Mutating a minibinder against an Immunity protein 63 domain

The target was an Immunity protein 63 domain-containing protein from Myxococcaceae.

Target sequence: MLKRDDVIHGIDLAFRDAVIPRTEEELAPPGIEAKYVIDHFFGKMRNDVESQPFPGSLYMEDFSYMTDAAVLYYLPSVLRVMLANSADFELWIHLHGFLCRIDGDYPAPVLTALSVAQRKAIADWADTLSQEWASSKWMSRFSKKAAKLARTYRSAGT

Starting binder sequence: MELSPRRRKIHELADELARLVREKGLTFKEIREALADEAEEHDVDKSQVQRHALALAMRIEREE

The two are predicted to dock like this:
């Protein structure tokens, strides 16, 4: 059984080389949605994101409009927030939806290009949630989805 | 918090989908297909509509 501290450590290591966006365009390409992404994320370090309210239904939509580099920088924070708030079904629903874009009809290039270590970190994270939720009255409906997500991430590079 | 027009339309469709699932007893799949054409017509992500509708339905269930 995976320990939360080991899962968190694996996430931190796998994404440690990602760089904070230095300009607004490094965070979000020009477009209608860019100002909302910029208002929510620009100038925030990972710890800032993790220490503030994270409205999953709103902020996970921002990830669809971020540059690939920005996604790599902020994704670890969202994974940590989810672990710290494992009953937050709204965050899970939207985060799971984004992470499923590693394959399918409209894959997100940043997810298809993740390293072996990054895919393993996300898979271990998903398995931890799946195991925790297996006996939960409220979140058990997502336990199998999390386990499937873990299998998907482990197999994606083969 | 201010929503873009595209995101506002997503929330509108999600509210309608969640209402139809709750009131009509229809499956999520049956109503999803009916609303997918409207989502495409308005250039919004139908998968986001479905996720918002699920989140809303669960929020209501929790309050009971």
């Amino acid at each position: 059984m995976l320990k939360r501290d080991d899962v968190i450590h694996g996430i931190d290591l796998a994404f440690r080389d990602a760089v904070i966006p230095r300009t607004e365009e490094e965070l979000a390409p020009p477009g209608i949605e860019a100002k909302y992404v910029i208002d929510h994320f620009f100038g925030k370090m990972r710890n800032d994101v993790e220490s503030q309210p994270f409205p999953g239904s709103l902020y996970m939509e921002d990830f669809s409009y971020m540059t690939d580099a920005a996604v790599l920088y902020y994704l670890p924070s969202v994974l940590r927030v989810m672990l710290a708030n494992s009953a937050d079904f709204e965050l899970w629903i939207h985060l799971h939806g984004f992470l499923c874009r590693i394959d399918g009809d409209y894959p997100a290039p940043v997810l298809t290009a993740l390293s072996v270590a990054q895919r393993k970190a996300i898979a271990d994270w998903a398995d931890t949630l799946s195991q925790e939720w297996a006996s939960s009255k409220w979140m058990s409906r997502f336990s199998k989805k999390a386990a499937k997500l873990a299998r998907t991430y482990r197999s994606a590079g083969t | 918090m201010e929503l873009s027009p595209r995101r506002r339309k997503i929330h509108e469709l999600a509210d309608e989908l969640a209402r139809l699932v709750r009131e009509k007893g229809l499956t999520f799949k049956e109503i999803r297909e009916a609303l997918a054409d409207e989502a495409e017509e308005h250039d919004v992500d139908k998968s986001q509509v479905q996720r918002h509708a699920l989140a809303l339905a669960m929020r209501i269930e929790r309050e009971e």

All structures and outcomes here were computed, and none was measured in an experiment.

Step 1 mutated binder Ser4 to Asp, Arg6 to Lys, Arg51 to Ala and Leu54 to Glu. On the target, Ser4 had hydrogen-bonded to Glu33, Arg6 had grazed it, and Arg51 and Leu54 had rested against Ile93. By the model's reckoning, the variant was a weaker binder than the starting design, which remained the template. It could not be placed reliably, though Asp4 may have repelled target Glu33.

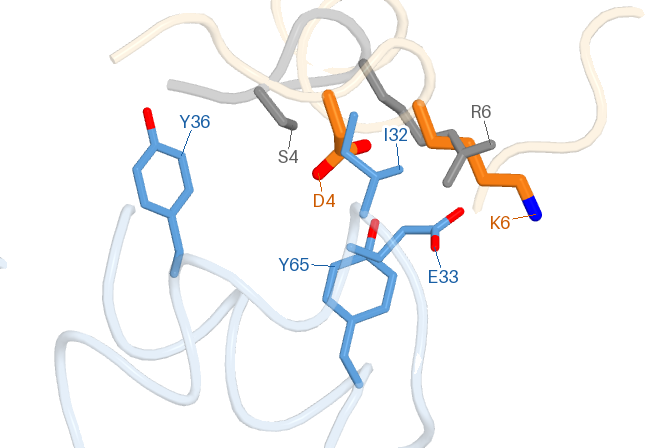
Ser4 to Asp and Arg6 to Lys near target Glu33 and Tyr36, with old side chains gray, new ones orange and target residues blue. These views use one predicted model apiece and draw its polar contacts as dashes; the text counts only contacts that most of the models share.

Step 2 changed Ser4 to Phe, Arg51 to Asn, Leu54 to Ser and Met58 to Val. In the binder's third helix, Met58 had nestled against target Phe89, Trp138, Arg141 and Phe142. The mutations appeared to leave the modelled binder worse at binding. Val58 reached only target Phe89 and Ile93, and Phe4 could not hydrogen-bond to target Glu33. These losses may have added up.

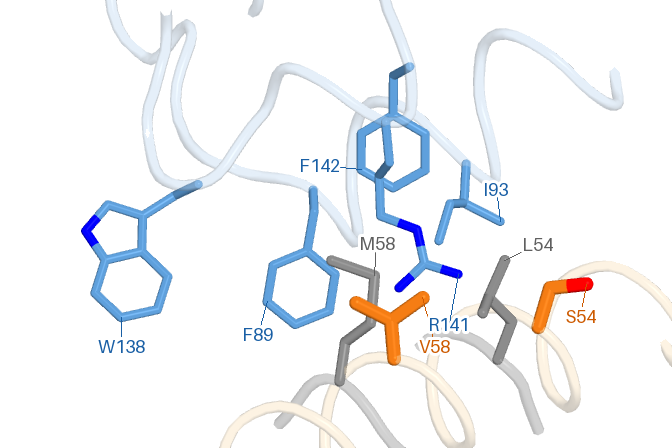
Met58 to Val and Leu54 to Ser with target Phe89, Ile93 and Trp138.

Step 3 took His52 to Asn, Leu54 to Tyr, Glu61 to Asp and Arg62 to His. Binder His52 had hydrogen-bonded to target Glu61, while binder Glu61 had paired with target Arg141 and, like Arg62, touched target Trp138. The variant probably bound worse, according to the prediction. Its position was uncertain, but the shorter side chains may have fallen short of their partners.

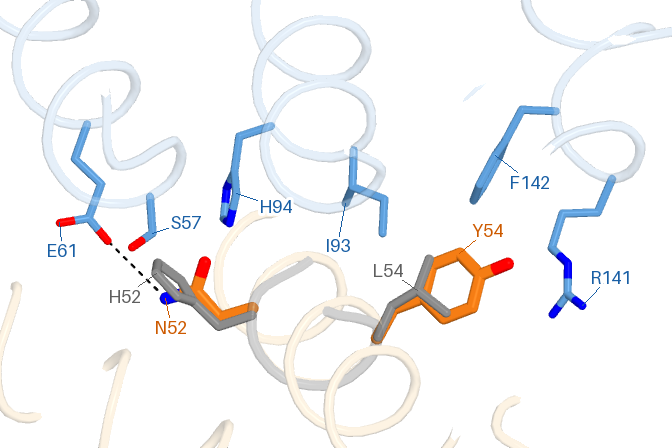
His52 to Asn and Leu54 to Tyr with target Ser57, Glu61, Ile93 and His94.

Step 4 changed Met1 to Trp, Ser4 to Lys and Met58 to Phe. Met1, in the binder's opening loop, had lain against target His40, Leu58 and Tyr59. Predicted affinity turned out far lower. No dependable arrangement emerged, and rigid rings may have fitted poorly where flexible methionines had been.

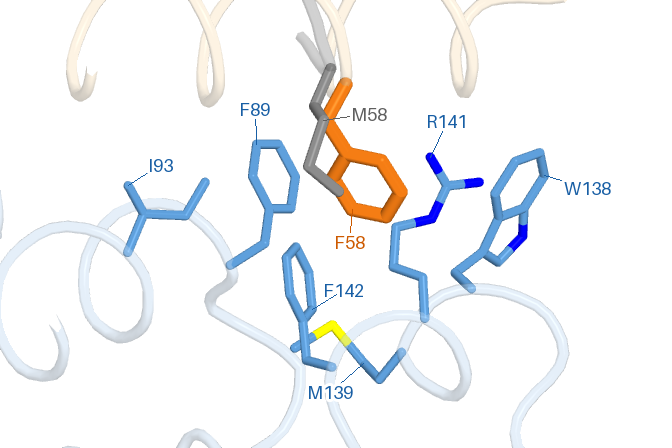
Met58 to Phe among target Phe89, Trp138, Arg141 and Phe142.

Step 5 mutated Glu2 to Ile, Arg6 to Ala, His52 to Asn and Glu61 to Arg. Glu2 had touched target Tyr36, and binder Glu61 had formed the salt bridge to target Arg141. Put simply, the binder was predicted to stick much less tightly. The complex was unresolved, though the charge reversal could have set two arginines against each other.

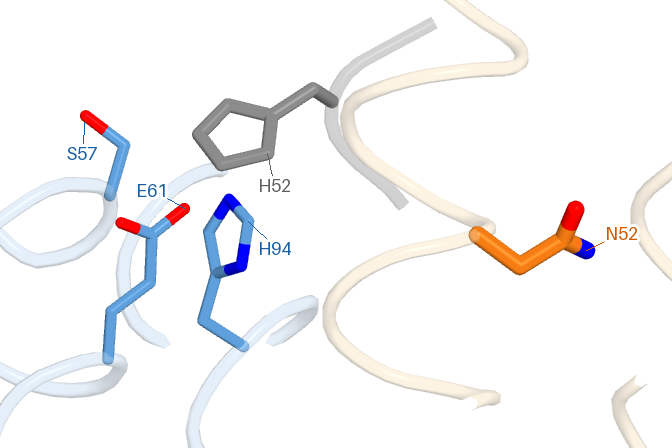
His52 to Asn, laid onto the template's pose, with target Ser57, Glu61 and His94.

Step 6 changed Arg51 to Asn, His52 to Tyr, Leu54 to Phe and Met58 to Tyr, along the helix facing target Ile93, His94 and Phe142. With these in place, the binder plausibly bound worse in the model. Tyr52 and Tyr58 hydrogen-bonded to the target backbone at Ser57 and Trp138, respectively. However, Phe54 only brushed target Ile93 and binder Glu61 left target Trp138, so poorer packing may have outweighed the new bonds.

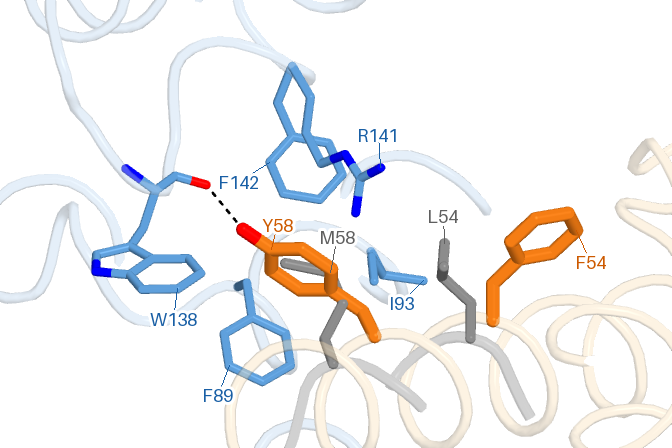
Met58 to Tyr and Leu54 to Phe with target Phe89, Ile93, Trp138 and Phe142.

Step 7 took Glu2 to Thr, Arg7 to Ser, Met58 to Thr and Arg62 to Lys. Arg7, in the first helix, had formed salt bridges with target Glu33, Glu61 and Asp62. The model rated the variant about as good a binder as the template, which was retained. Ser7 hydrogen-bonded to target Glu61, Thr58 met target Phe89 and Ile93, and Lys62 preserved the old packing. A new salt bridge from binder Asp45 to target Arg101 may have helped offset the losses.

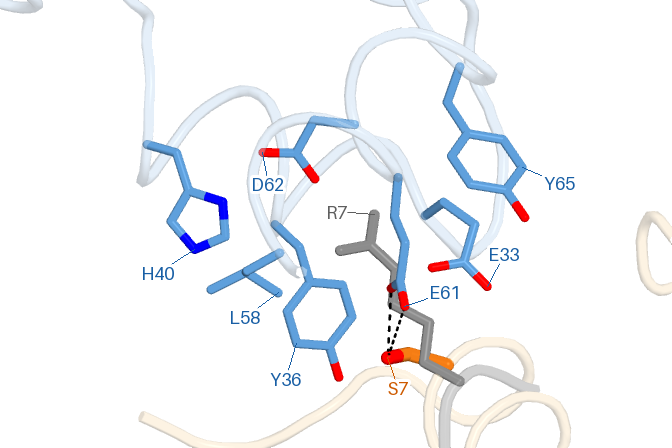
Arg7 to Ser with target Glu33, Glu61 and Asp62.

Step 8 mutated Leu3 to Ile, Met58 to Phe, Arg59 to Met and Arg62 to Gln. On the target, Leu3 had skimmed Tyr36 and Leu58, Arg59 had paired with Glu90, and Arg62 had leaned on Phe89 and Trp138. Modelled binding appeared worse. As in step 4, a variant carrying Phe58 had no trustworthy placement, although neither step isolated that mutation.

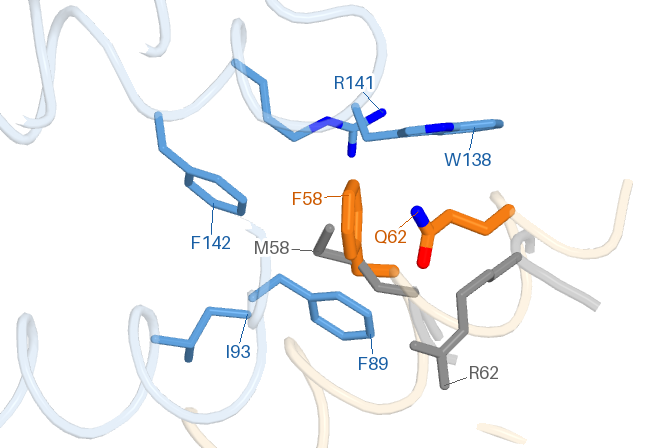
Met58 to Phe and Arg62 to Gln with target Phe89, Trp138 and Phe142.

Step 9 changed Ala18 to Val, Ala55 to Tyr and Arg62 to Met. Ala18 had made no lasting contact, Ala55 had touched target Glu90, and Arg62 had covered target Phe89 and Trp138. The prediction was that this variant probably bound better, and it became the template. Tyr55 extended to target Phe89, while Met62 kept both aromatic partners without carrying a charge. Fuller hydrophobic coverage likely outweighed the loss of binder Arg59's salt bridge and some His52 packing.

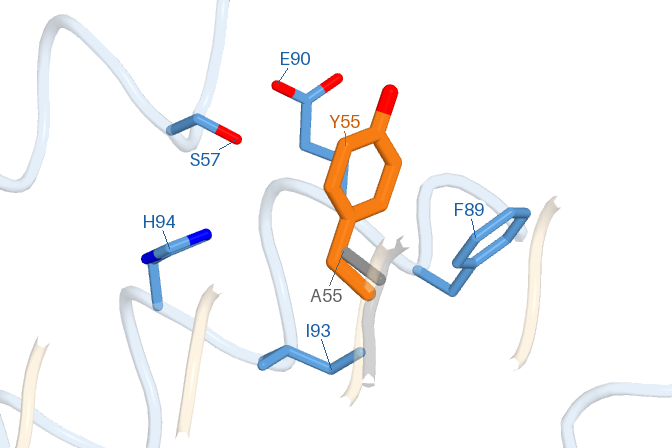
Ala55 to Tyr with target Phe89, Glu90, Ile93 and His94.

Step 10 took Arg7 to His, Met58 to Leu and Glu61 to Phe. Arg7 had bridged target Glu33 and Asp62, and the other two had engaged target Trp138 and Arg141. Computed affinity came out far lower. The binder could not be positioned with confidence, perhaps because salt bridges were removed at both ends of the interface.

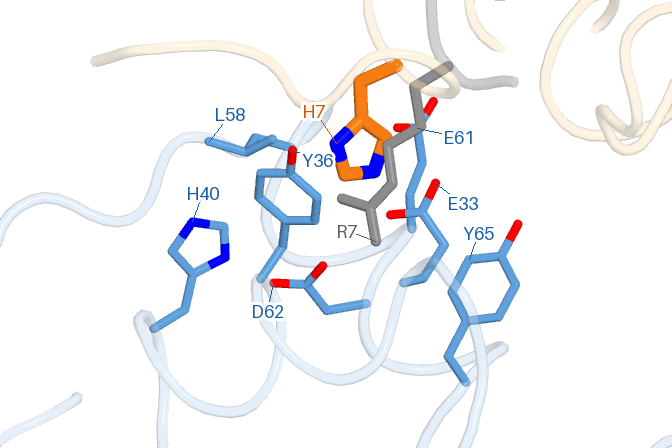
Arg7 to His with target Glu33, Asp62 and Tyr65.

Step 11 mutated Glu2 to Lys, Arg6 to Ala and Met58 to Ser. In this template, Glu2 had grazed target Tyr36, Arg6 had paired with target Glu33, and Met58 had held its aromatic patch. In short, the binder was expected to stick far less tightly. No clear pose formed, though small, polar Ser58 could have left that patch uncovered.

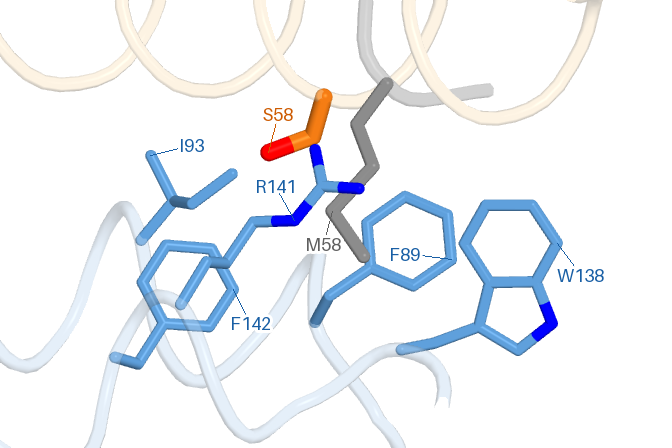
Met58 to Ser, laid onto the template's pose, with target Phe89, Trp138 and Phe142.

Step 12 changed Leu3 to Phe, Arg51 to Ile and Met62 to Leu. On the target, Leu3 had been near Leu58, Arg51 had lain along Ile93, His94 and Gly97, and Met62 had covered Phe89 and Trp138. The resulting binder plausibly bound much worse in the model. Ile51 and Leu62 kept those contacts, and Ile51 added target Ile102. Binder Met1 slipped off target Pro55 and Tyr59, but the contacts did not explain so large a drop.

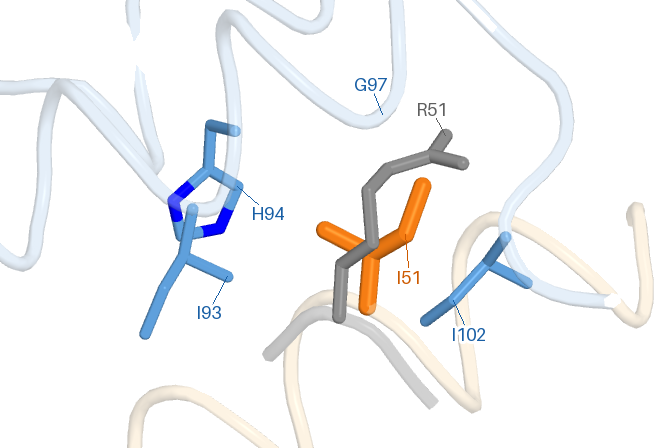
Arg51 to Ile with target Ile93, His94, Gly97 and Ile102.

Step 13 took Arg19 to Ala, Arg51 to Asn, Tyr55 to Ala and Met58 to Tyr. Arg19 had made no stable contact, whereas Tyr55 and Met58 had shared target Phe89. By the model's estimate, this was a far weaker binder than the template. Ala55 scarcely reached the target, and binder Glu61 again lost target Trp138 with Tyr58 present. Thinner aromatic packing was a likely cause, and the return of binder Arg59's salt bridge did not make up the difference.

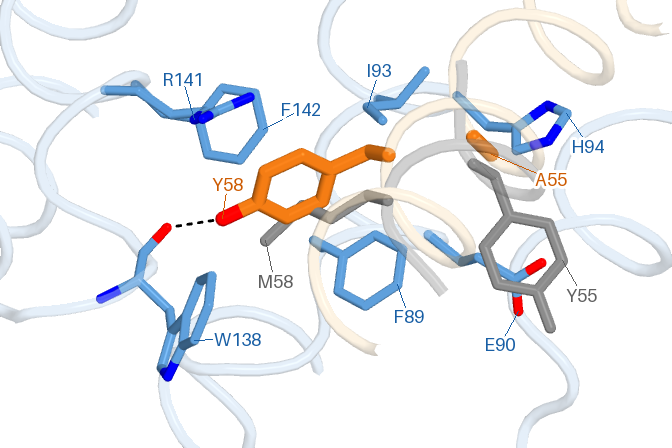
Met58 to Tyr and Tyr55 to Ala with target Phe89, Glu90 and Trp138.

Step 14 mutated Met1 to Phe, Leu3 to Val and Arg51 to Ile. Met1 had spanned target Pro55, Leu58 and Tyr59, with Leu3 lightly touching nearby and Arg51 beside target His94. In the model, the binder appeared much worse at binding. Phe1 kept only target Leu58, and binder Met58 lost target Trp138. Ile51 again reached target Ile102, which suggested that this extra contact was worth little.

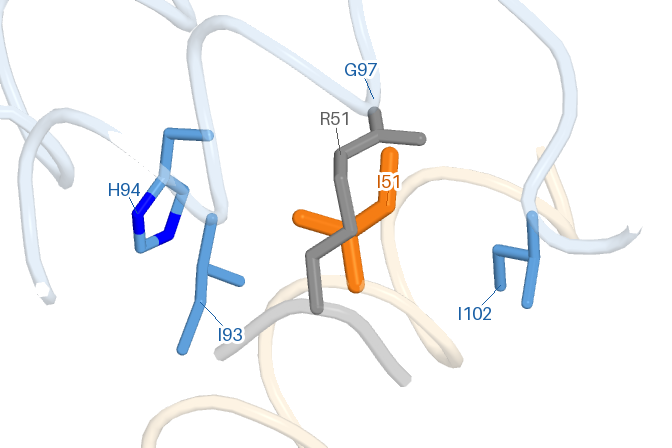
Arg51 to Ile beside target Ile93, His94 and Ile102.

Step 15 changed Leu3 to Arg, Ile10 to Ala, Leu35 to Val and Gln48 to Met. Leu3 had skimmed target Tyr36 and Leu58, Ile10 and Gln48 had brushed target Glu61, and Leu35 had made no steady contact. The variant probably bound better, as modelled, and became the template. Arg3 hydrogen-bonded to the backbone of target Ser57, and Met48 settled against target Glu61. Binder Glu2's backbone also bonded to target His40, so a better-anchored opening loop may have contributed.

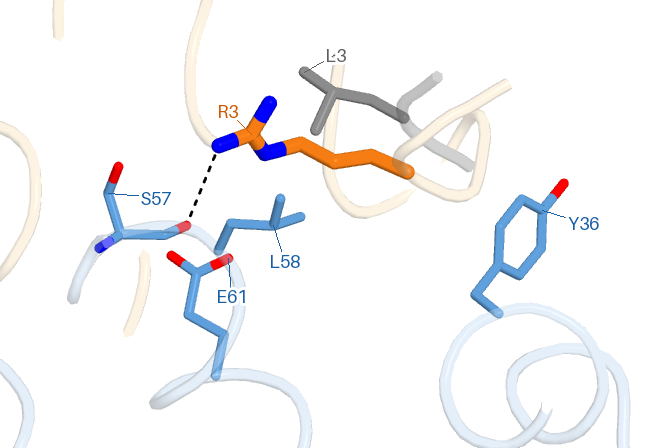
Leu3 to Arg with target Tyr36, Ser57 and Leu58.

Step 16 took Arg3 to Leu, Arg51 to Leu and Met62 to Ala. On the target, these had engaged Ser57 and Leu58, Ile93 and His94, and Phe89 and Trp138, respectively. Predicted affinity was lower. The loop's hydrogen bonds to target Ser57 and His40 disappeared, and Ala62 no longer reached target Phe89. Either loss could have mattered.

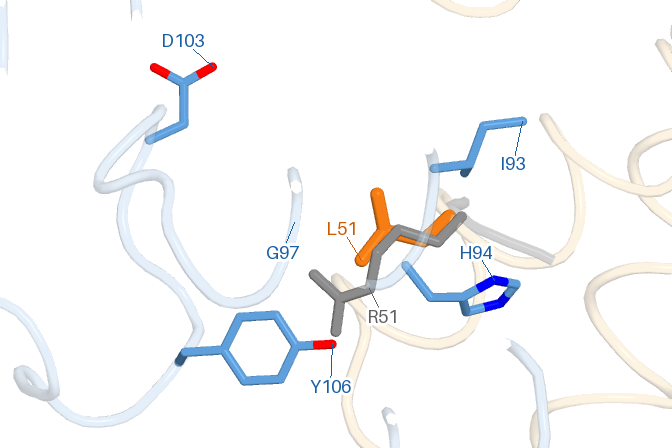
Arg51 to Leu with target Ile93, His94 and Gly97.

Step 17 mutated Lys29 to Asp, Arg51 to Asn and Leu54 to Glu. Lys29 had held no target residue, while Arg51 and Leu54 had both rested on target Ile93. Put simply, the binder was predicted to stick more tightly, and all three mutations were kept. Asn51 made only glancing contact, but Glu54 stayed against target Ile93 and formed a salt bridge with target Lys145. That pairing was a plausible reason, although Glu54 had not improved the predicted binding in step 1, alongside different mutations.

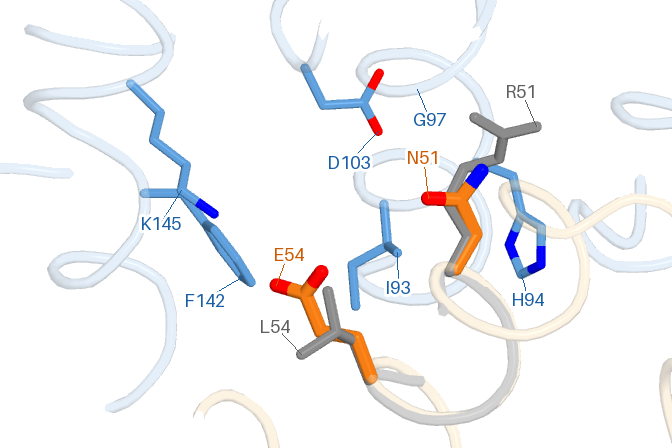
Arg51 to Asn and Leu54 to Glu with target Ile93, His94 and Lys145.

This design, carrying the mutations of steps 9, 15 and 17, was the best overall. It had a confidently modelled interface and was predicted to bind far better than the start.

Final binder sequence: MERSPRRRKAHELADELVRLVREKGLTFDEIREAVADEAEEHDVDKSMVQNHAEYLAMRIEMEE

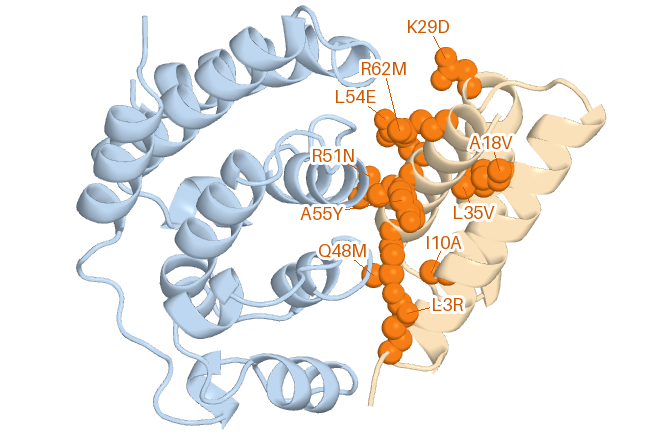
The final complex, with the target pale blue, the binder pale orange and side chains that differ from the start as orange spheres.

The predictions favored hydrophobic coverage of target Phe89, Trp138 and Phe142, supplied by flexible methionines at binder positions 58 and 62 and a tyrosine at 55 that also hydrogen-bonded to target Glu90. Beside this patch, they favored binder glutamates at 54 and 61, facing target Lys145 and Arg141.

At the other end, they favored hydrogen-bond donors, with binder Arg3 reaching target Ser57, Ser4 reaching target Glu33, and Arg7 pairing with target Glu33 and Asp62. Binder Met1 and Met48 added packing against target Tyr36 and Tyr65, respectively, while position 51 could be small and polar.

Variants with aromatic rings at binder positions 1 or 58, aliphatic residues at 51, or a replacement for Ser4 or Glu61 all fared worse in the predictions, so these appeared best avoided. Because mutations always came in groups, each single-residue preference remained an inference.